Shaping a minibinder against a putative pterin-4-alpha-carbinolamine dehydratase

The starting design is an 86-residue minibinder that rests two helices against a helical surface of a putative pterin-4-alpha-carbinolamine dehydratase from Streptomyces. Nothing here was measured; every structure and outcome is a computational prediction.

Target sequence: MPAAPLSQQEIEDHLGELPGWSLEGDRITCTYRLHSHFAALGLTAHVAAIQDELNHHSDLTLGYNTVSLSVNTHDAGGVVTENDLRLAARVTAIADGHGVR

Starting design: SEAAKRKDRETFIALMIQLAVLQALLQDAQENKDYSLKKLIAIEEAINLIDKIAKKLSPKNRKIVEKKLKAFKKIFAELQEKHAQQ

Here is the predicted structure of the unmutated complex.
Amino acid sequence: MPAAPLSQQEIEDHLGELPGWSLEGDRITCTYRLHSHFAALGLTAHVAAIQDELNHHSDLTLGYNTVSLSVNTHDAGGVVTENDLRLAARVTAIADGHGVR
Amino acid sequence: SEAAKRKDRETFIALMIQLAVLQALLQDAQENKDYSLKKLIAIEEAINLIDKIAKKLSPKNRKIVEKKLKAFKKIFAELQEKHAQQ
């Protein structure tokens, strides 16, 4: 079911509860730093499984010691929706347990 | 069908990867004696995610995943007990 676009104010209000997430143009983004490449790989794999379970996928990038997400909702016209915020909330909930800095 | 068999194989591989993620979280907690709520939340979410997705597998593949998960759930229960003792 396609989700409706959110206003910038609605997005920023939700992001106030999601540390490290910001609105950048028509996408929300976050970058996590970890102590090692394998710790970053572990977080990447966990996020990937969350995305598949939600059937909602970001541009998910494993760097050397970083994991970055950039996401919007393509079938809503390439804008941020509640589905993007739900993904961000799910990732936020498990990030600290993986040792993000 | 062949599409269903391919989907089952792909899901099984994905869950074997998630079991490795869960194992790494559990080992990290044990080695560092980290029984914090934040660590337990990540572990529990991994368990619940694996449990939910495993229900979509063929009976054979589901049994393999659930057996491995059962062992990890026992370790998780021990970590929960240590958290409660803090």

From the binder's first helix, Gln18, Val21 and Leu25 meet target Ala45, His46, Ala49 and His98. On its second helix, Lys38, Lys39, Ala42 and Glu45 cover target Ile94, Asp96 and Gly97, while binder Leu49 and Lys52 sit by target Glu53. This is the first working design, and each variant is made from and compared with the working design of the moment.

Does Leu49Lys raise predicted binding? It doesn't; it lowers it sharply. Leucine nestles against target Ala49, Ile50 and Glu53, whereas the lysine variant has no reliable bound arrangement. This partly nonpolar patch probably tolerates a charge poorly.

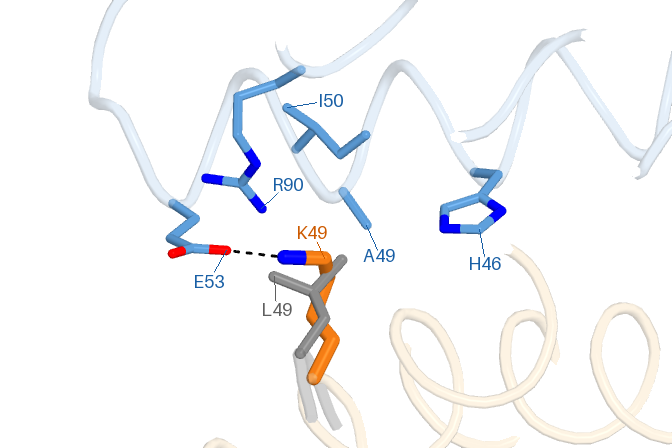
Leu49Lys by target Ala49, Ile50 and Glu53, with the old side chain gray, the new one orange and target residues blue. Each close-up shows one of several predicted models, with close polar atoms joined by dashes; the discussion ignores those that don't recur across predictions.

Is the Gln18Leu variant predicted to be the better binder? Yes, and it becomes the working design. Glutamine hydrogen-bonds to the backbone of target Ala45 and touches target Ala49. Leucine gives up that bond and lies against target His46 and Ala49, while binder Val21 loses contact with that histidine. Nonpolar contact seems worth more here than the hydrogen bond.

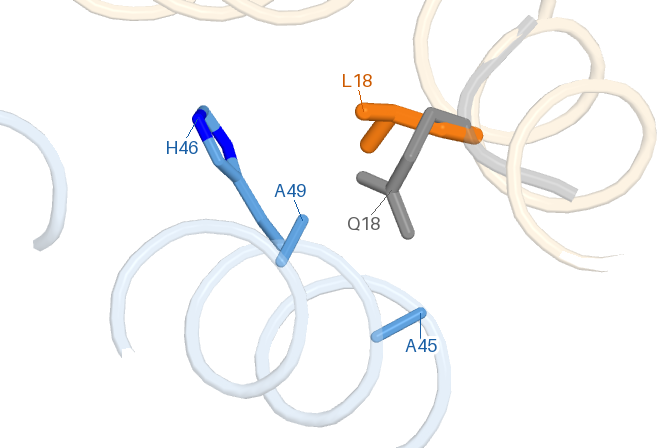
Gln18Leu beside target Ala45, His46 and Ala49.

Does Lys39Asn retain, exceed or fall short of the working design's predicted binding? It falls far short. Lysine hydrogen-bonds to the backbone of target Gly97. Asparagine, probably too short to do so, only grazes target Asp96 and Gly97, and binder Leu18 also loses its contact with target Ala49.

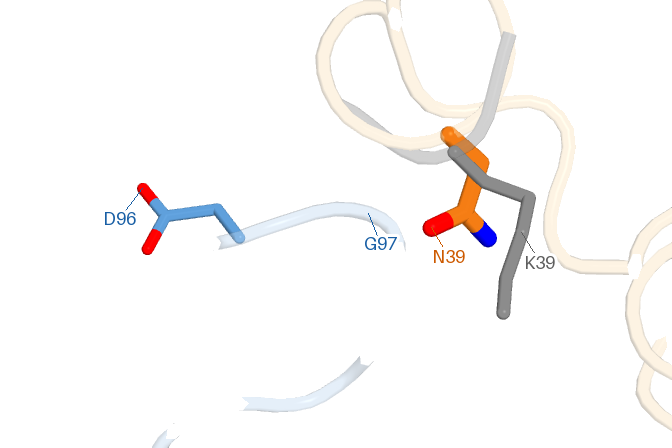
Lys39Asn beside target Asp96 and Gly97.

How does Glu45Phe compare with the working design? It is predicted to do far worse. In the working design, Glu45 hydrogen-bonds to target His46, forms a salt bridge with target Arg90 and leans on target Ile50 and Ile94. Phenylalanine can supply neither polar link, which may be why the binder cannot be placed with confidence.

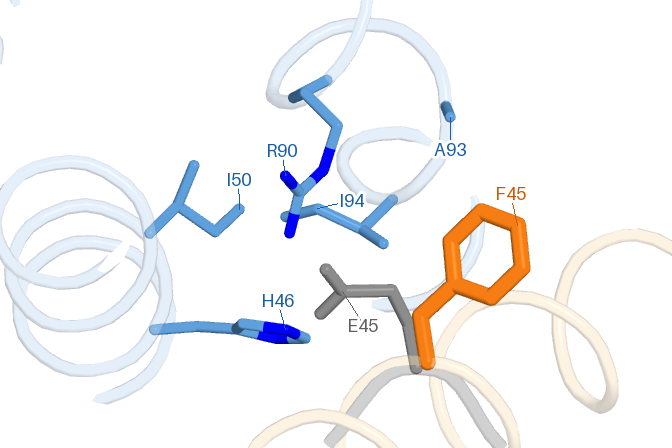
Glu45Phe among target His46, Ile50, Arg90 and Ile94.

What happens if we go with Val21His and Ala46Val together? Predicted binding gets much weaker. Binder Val21 rests on target Gly42, and binder Ala46, on the second helix, just brushes target His46. With both enlarged, no convincing complex emerges. Crowding is possible, but neither change can be blamed alone.

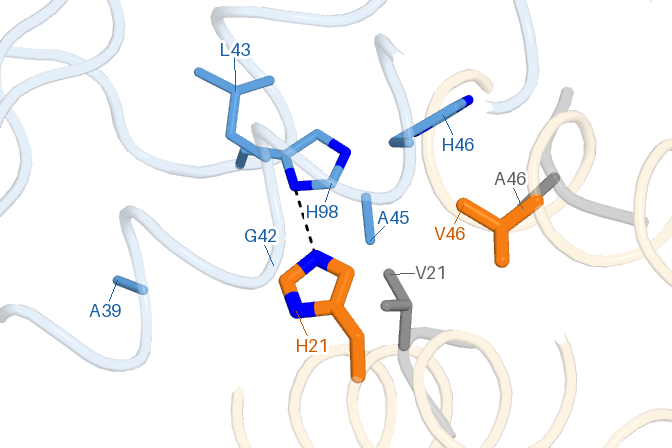
Val21His and Ala46Val near target Gly42, His46 and His98.

Would Ile41Thr with Leu49Arg strengthen the binder's grip? No, the modelled grip weakens greatly. On the second helix, Thr41 skims target Ala93 and Ile94 as isoleucine does. Arg49 gains a salt bridge with target Glu53, but loses target Ile50 and approaches the like charge of target Arg90. Binder Lys52 also stops packing against target Glu53. Arginine looks the likelier cause, though this pair cannot establish that.

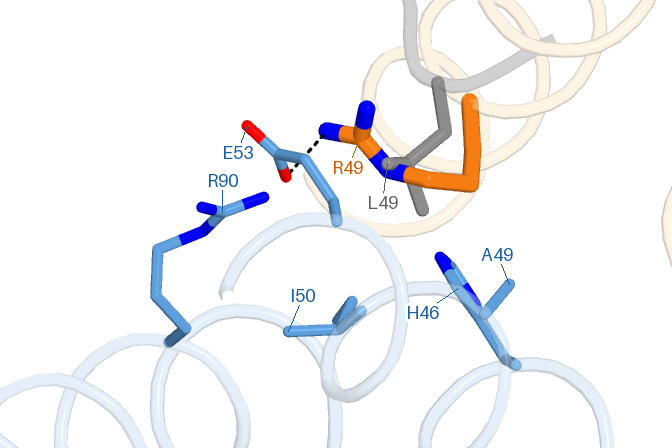
Leu49Arg among target Ala49, Ile50, Glu53 and Arg90.

Does Glu45Leu raise predicted binding? It doesn't; it lowers it steeply, leaving no dependable bound structure. Leucine might seem suited to target Ile50 and Ile94, but nonpolar surface apparently cannot replace glutamate's links to target His46 and Arg90.

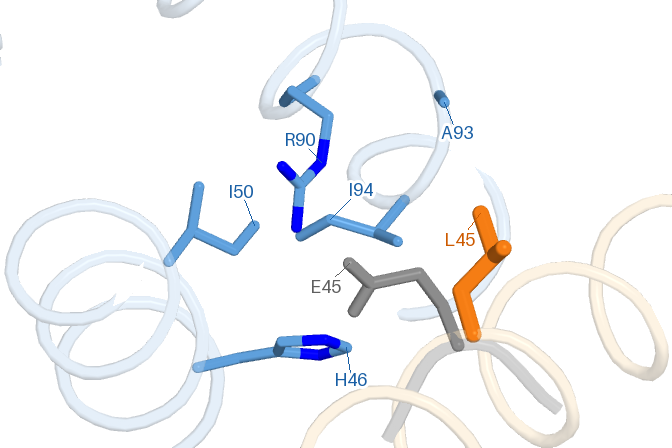
Glu45Leu among target His46, Ile50, Arg90 and Ile94.

Is Glu45Tyr predicted to make the better binder? No, a much worse one, whose position on the target is uncertain. Tyrosine can form hydrogen bonds, but it is bulky and has no negative charge for target Arg90. A polar tip alone appears insufficient.

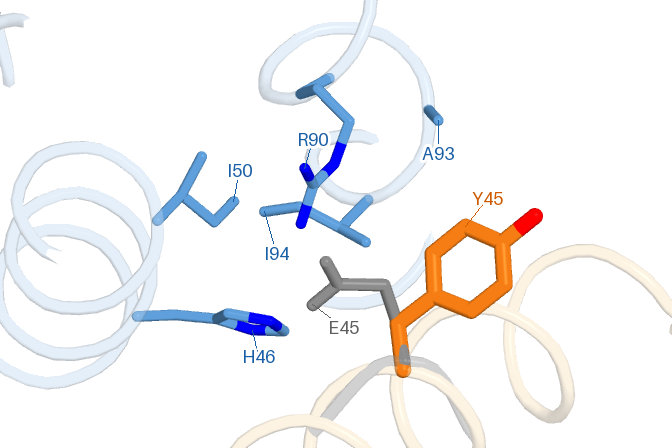
Glu45Tyr among target His46, Ile50, Arg90 and Ile94.

Does Lys52Asp match, exceed or fall short of the working design? Its computed binding falls short. Lysine lies against target Glu53 and forms a salt bridge with it. Aspartate puts a negative charge there instead, and binder Glu45 now also sits near that target glutamate, so attraction probably gives way to repulsion.

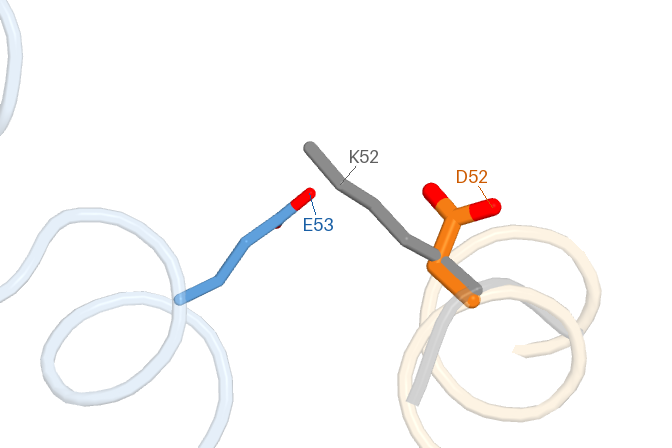
Lys52Asp beside target Glu53.

How does Ile17Glu affect this binder? It is expected to underperform the working design. Ile17, on the first helix, lightly touches target Ala45, while glutamate makes no lasting target contact. So faint a contact does not readily explain the loss.

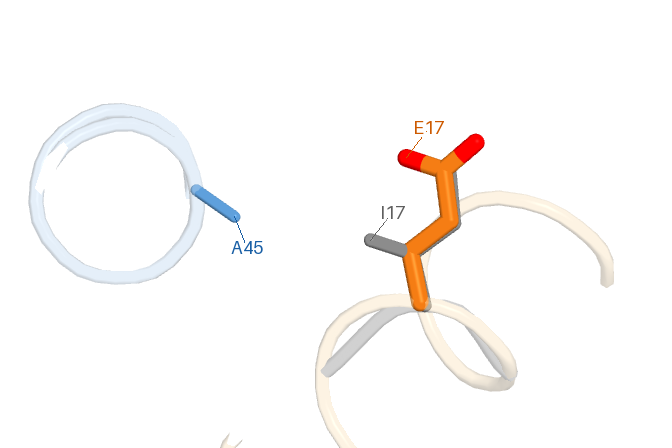
Ile17Glu near target Ala45.

What happens to binding with Leu25Phe? It is predicted to get far weaker. Both side chains rest on target His98, but with phenylalanine, binder Lys39 loses its hydrogen bond to the backbone of target Gly97, and binder Lys38 settles against that glycine. The larger ring may disturb how the neighbouring helix sits.

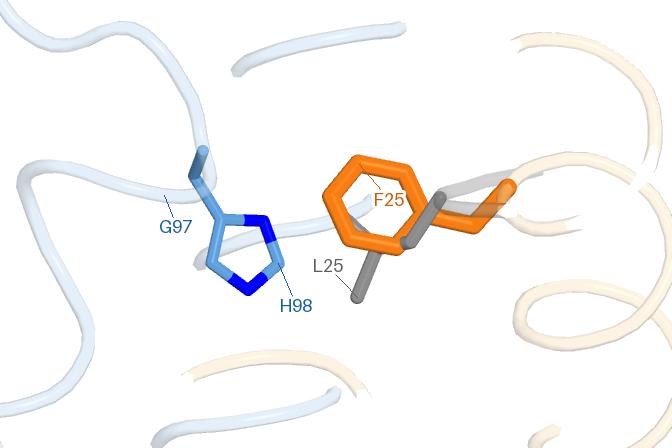
Leu25Phe beside target Gly97 and His98.

Would Ile41Ala with Glu45Arg tighten the grip? No, the predicted grip loosens greatly. Ala41 keeps only a glancing touch on target Ala93. Arg45 lies against target Ala93 and Ile94, but loses the hydrogen bond to target His46 and faces target Arg90 with a like charge. The charge reversal is a plausible cause, although it is not tested alone.

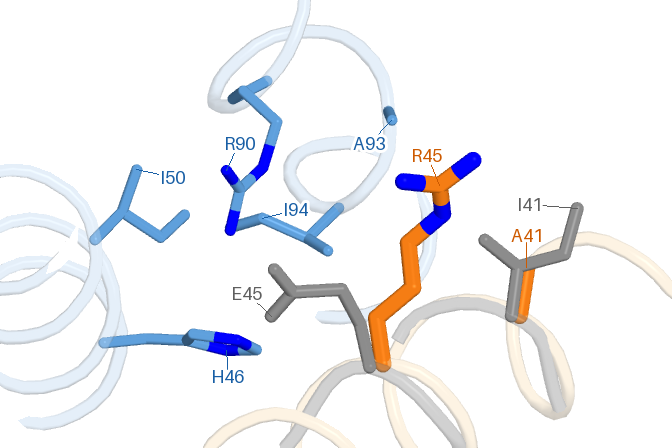
Ile41Ala and Glu45Arg near target His46, Arg90, Ala93 and Ile94.

Does Leu49Lys raise predicted binding now that the binder carries Leu18? It doesn't; it again lowers it sharply. Leucine's fit against target Ala49, Ile50 and Glu53 gives way to an uncertain complex, which suggests the same mismatch in both backgrounds.

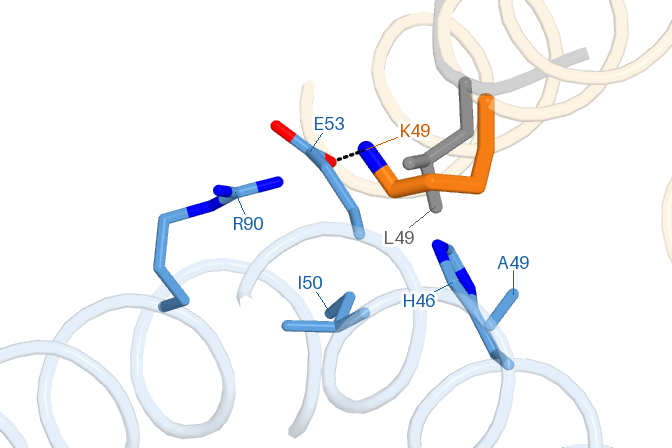
Leu49Lys among target Ala49, Ile50 and Glu53.

Is the Lys38His variant predicted to bind better? No, it is predicted to bind worse. Both residues lean on target Asp96, so the contacts leave the result unexplained. Histidine, being mostly neutral, may complement that acidic neighbour less well.

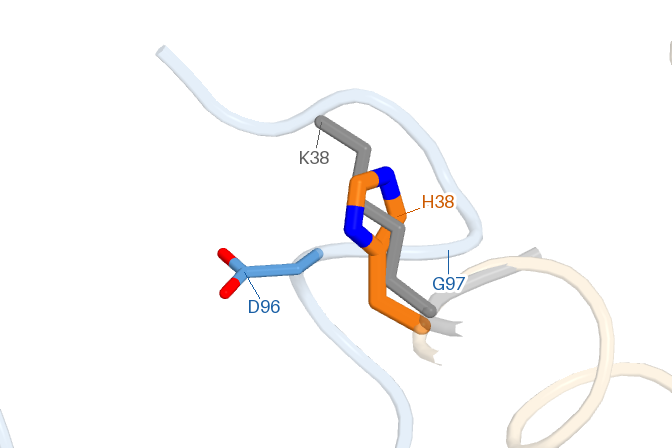
Lys38His beside target Asp96 and Gly97.

Does Glu45Asp retain, exceed or fall short of the working design's predicted binding? It exceeds it, and Asp45 joins Leu18 in the working design. Aspartate keeps the hydrogen bond to target His46, the salt bridge with target Arg90 and the contact with target Ile94, while its packing shifts from target Ile50 to His46. The shorter acid may fit this space more comfortably.

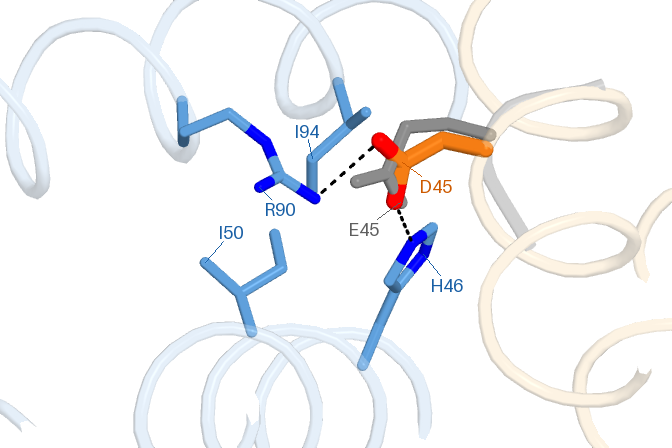
Glu45Asp among target His46, Ile50, Arg90 and Ile94.

How does Leu18Arg fare against the working design? It is predicted to underperform by a wide margin. Both side chains contact target Ala49, so that alone offers no explanation. Given leucine's advantage over glutamine, the position probably prefers a nonpolar side chain.

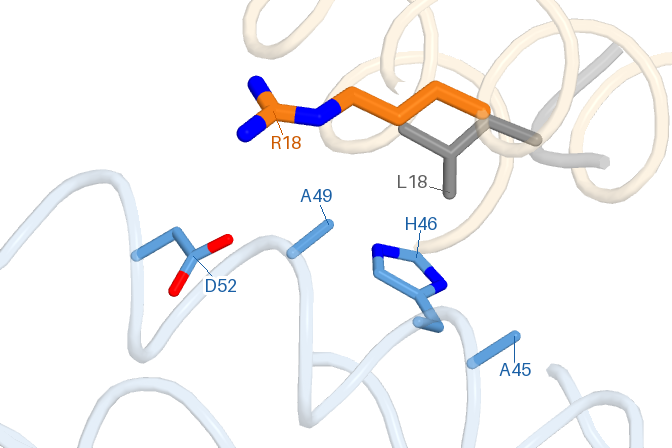
Leu18Arg near target Ala45, His46, Ala49 and Asp52.

What happens if we go with Lys52Arg? Predicted binding is roughly unchanged, and the working design keeps lysine. Arginine preserves the salt bridge with target Glu53, though it no longer packs there and comes close to the positive target Arg90. Charge seems to matter more here than exact shape.

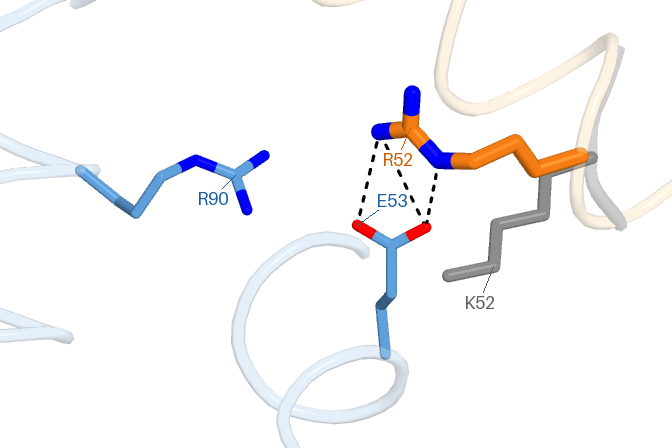
Lys52Arg near target Glu53 and Arg90.

Would Leu15Ala with Ala46Leu strengthen the grip? Yes, modelled binding strengthens, and both changes are kept. Position 15, on the first helix, has no persistent target contact either way. Leu46 sits against target His46, which alanine scarcely reaches, and binder Leu18 gains contact with target Ala45. The added packing may account for the gain, but the two changes are not separated.

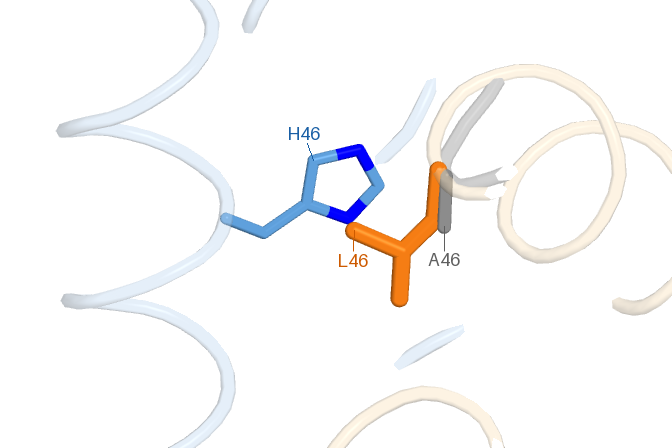
Ala46Leu beside target His46.

The best design overall carries Leu15Ala, Gln18Leu, Glu45Asp and Ala46Leu. It is predicted to bind far better than the start, and its interface is modelled with confidence.

Final sequence: SEAAKRKDRETFIAAMILLAVLQALLQDAQENKDYSLKKLIAIEDLINLIDKIAKKLSPKNRKIVEKKLKAFKKIFAELQEKHAQQ

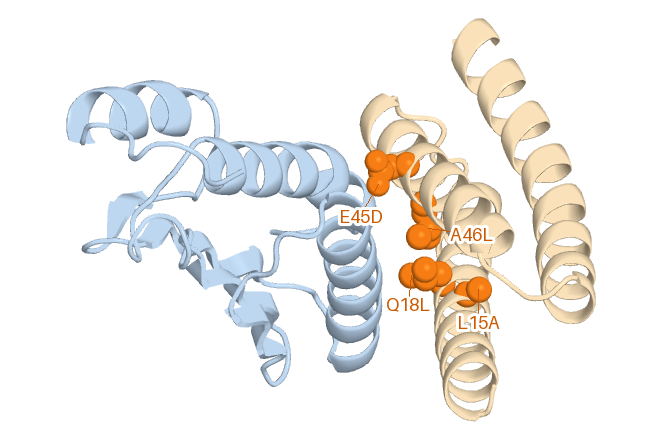
The whole final complex, with the target pale blue, the binder pale orange and side chains that differ from the start as orange spheres.

Against this target, the predictions favor an acid at binder position 45, preferably aspartate, linking target His46 and Arg90. Around it they favor nonpolar side chains: Leu18 against target Ala45 and Ala49, and Leu49 against target Ala49, Ile50 and Glu53. Leu46 against target His46 is supported only in combination with binder Ala15. Binder Val21, Leu25 and Ala42 complete the packing, on target Gly42, on His98, and on Ile94 and Gly97 respectively.

Toward the ends of the second helix's contact face, the predictions favor positive side chains: Lys38 by target Asp96, Lys39 reaching the backbone of target Gly97, and lysine or arginine at 52 paired with target Glu53. On the binder, they argue against nonpolar or aromatic residues at 45, positive charge at 18 or 49 and probably 45, acids at 17 or 52, phenylalanine at 25, histidine at 38 and asparagine at 39.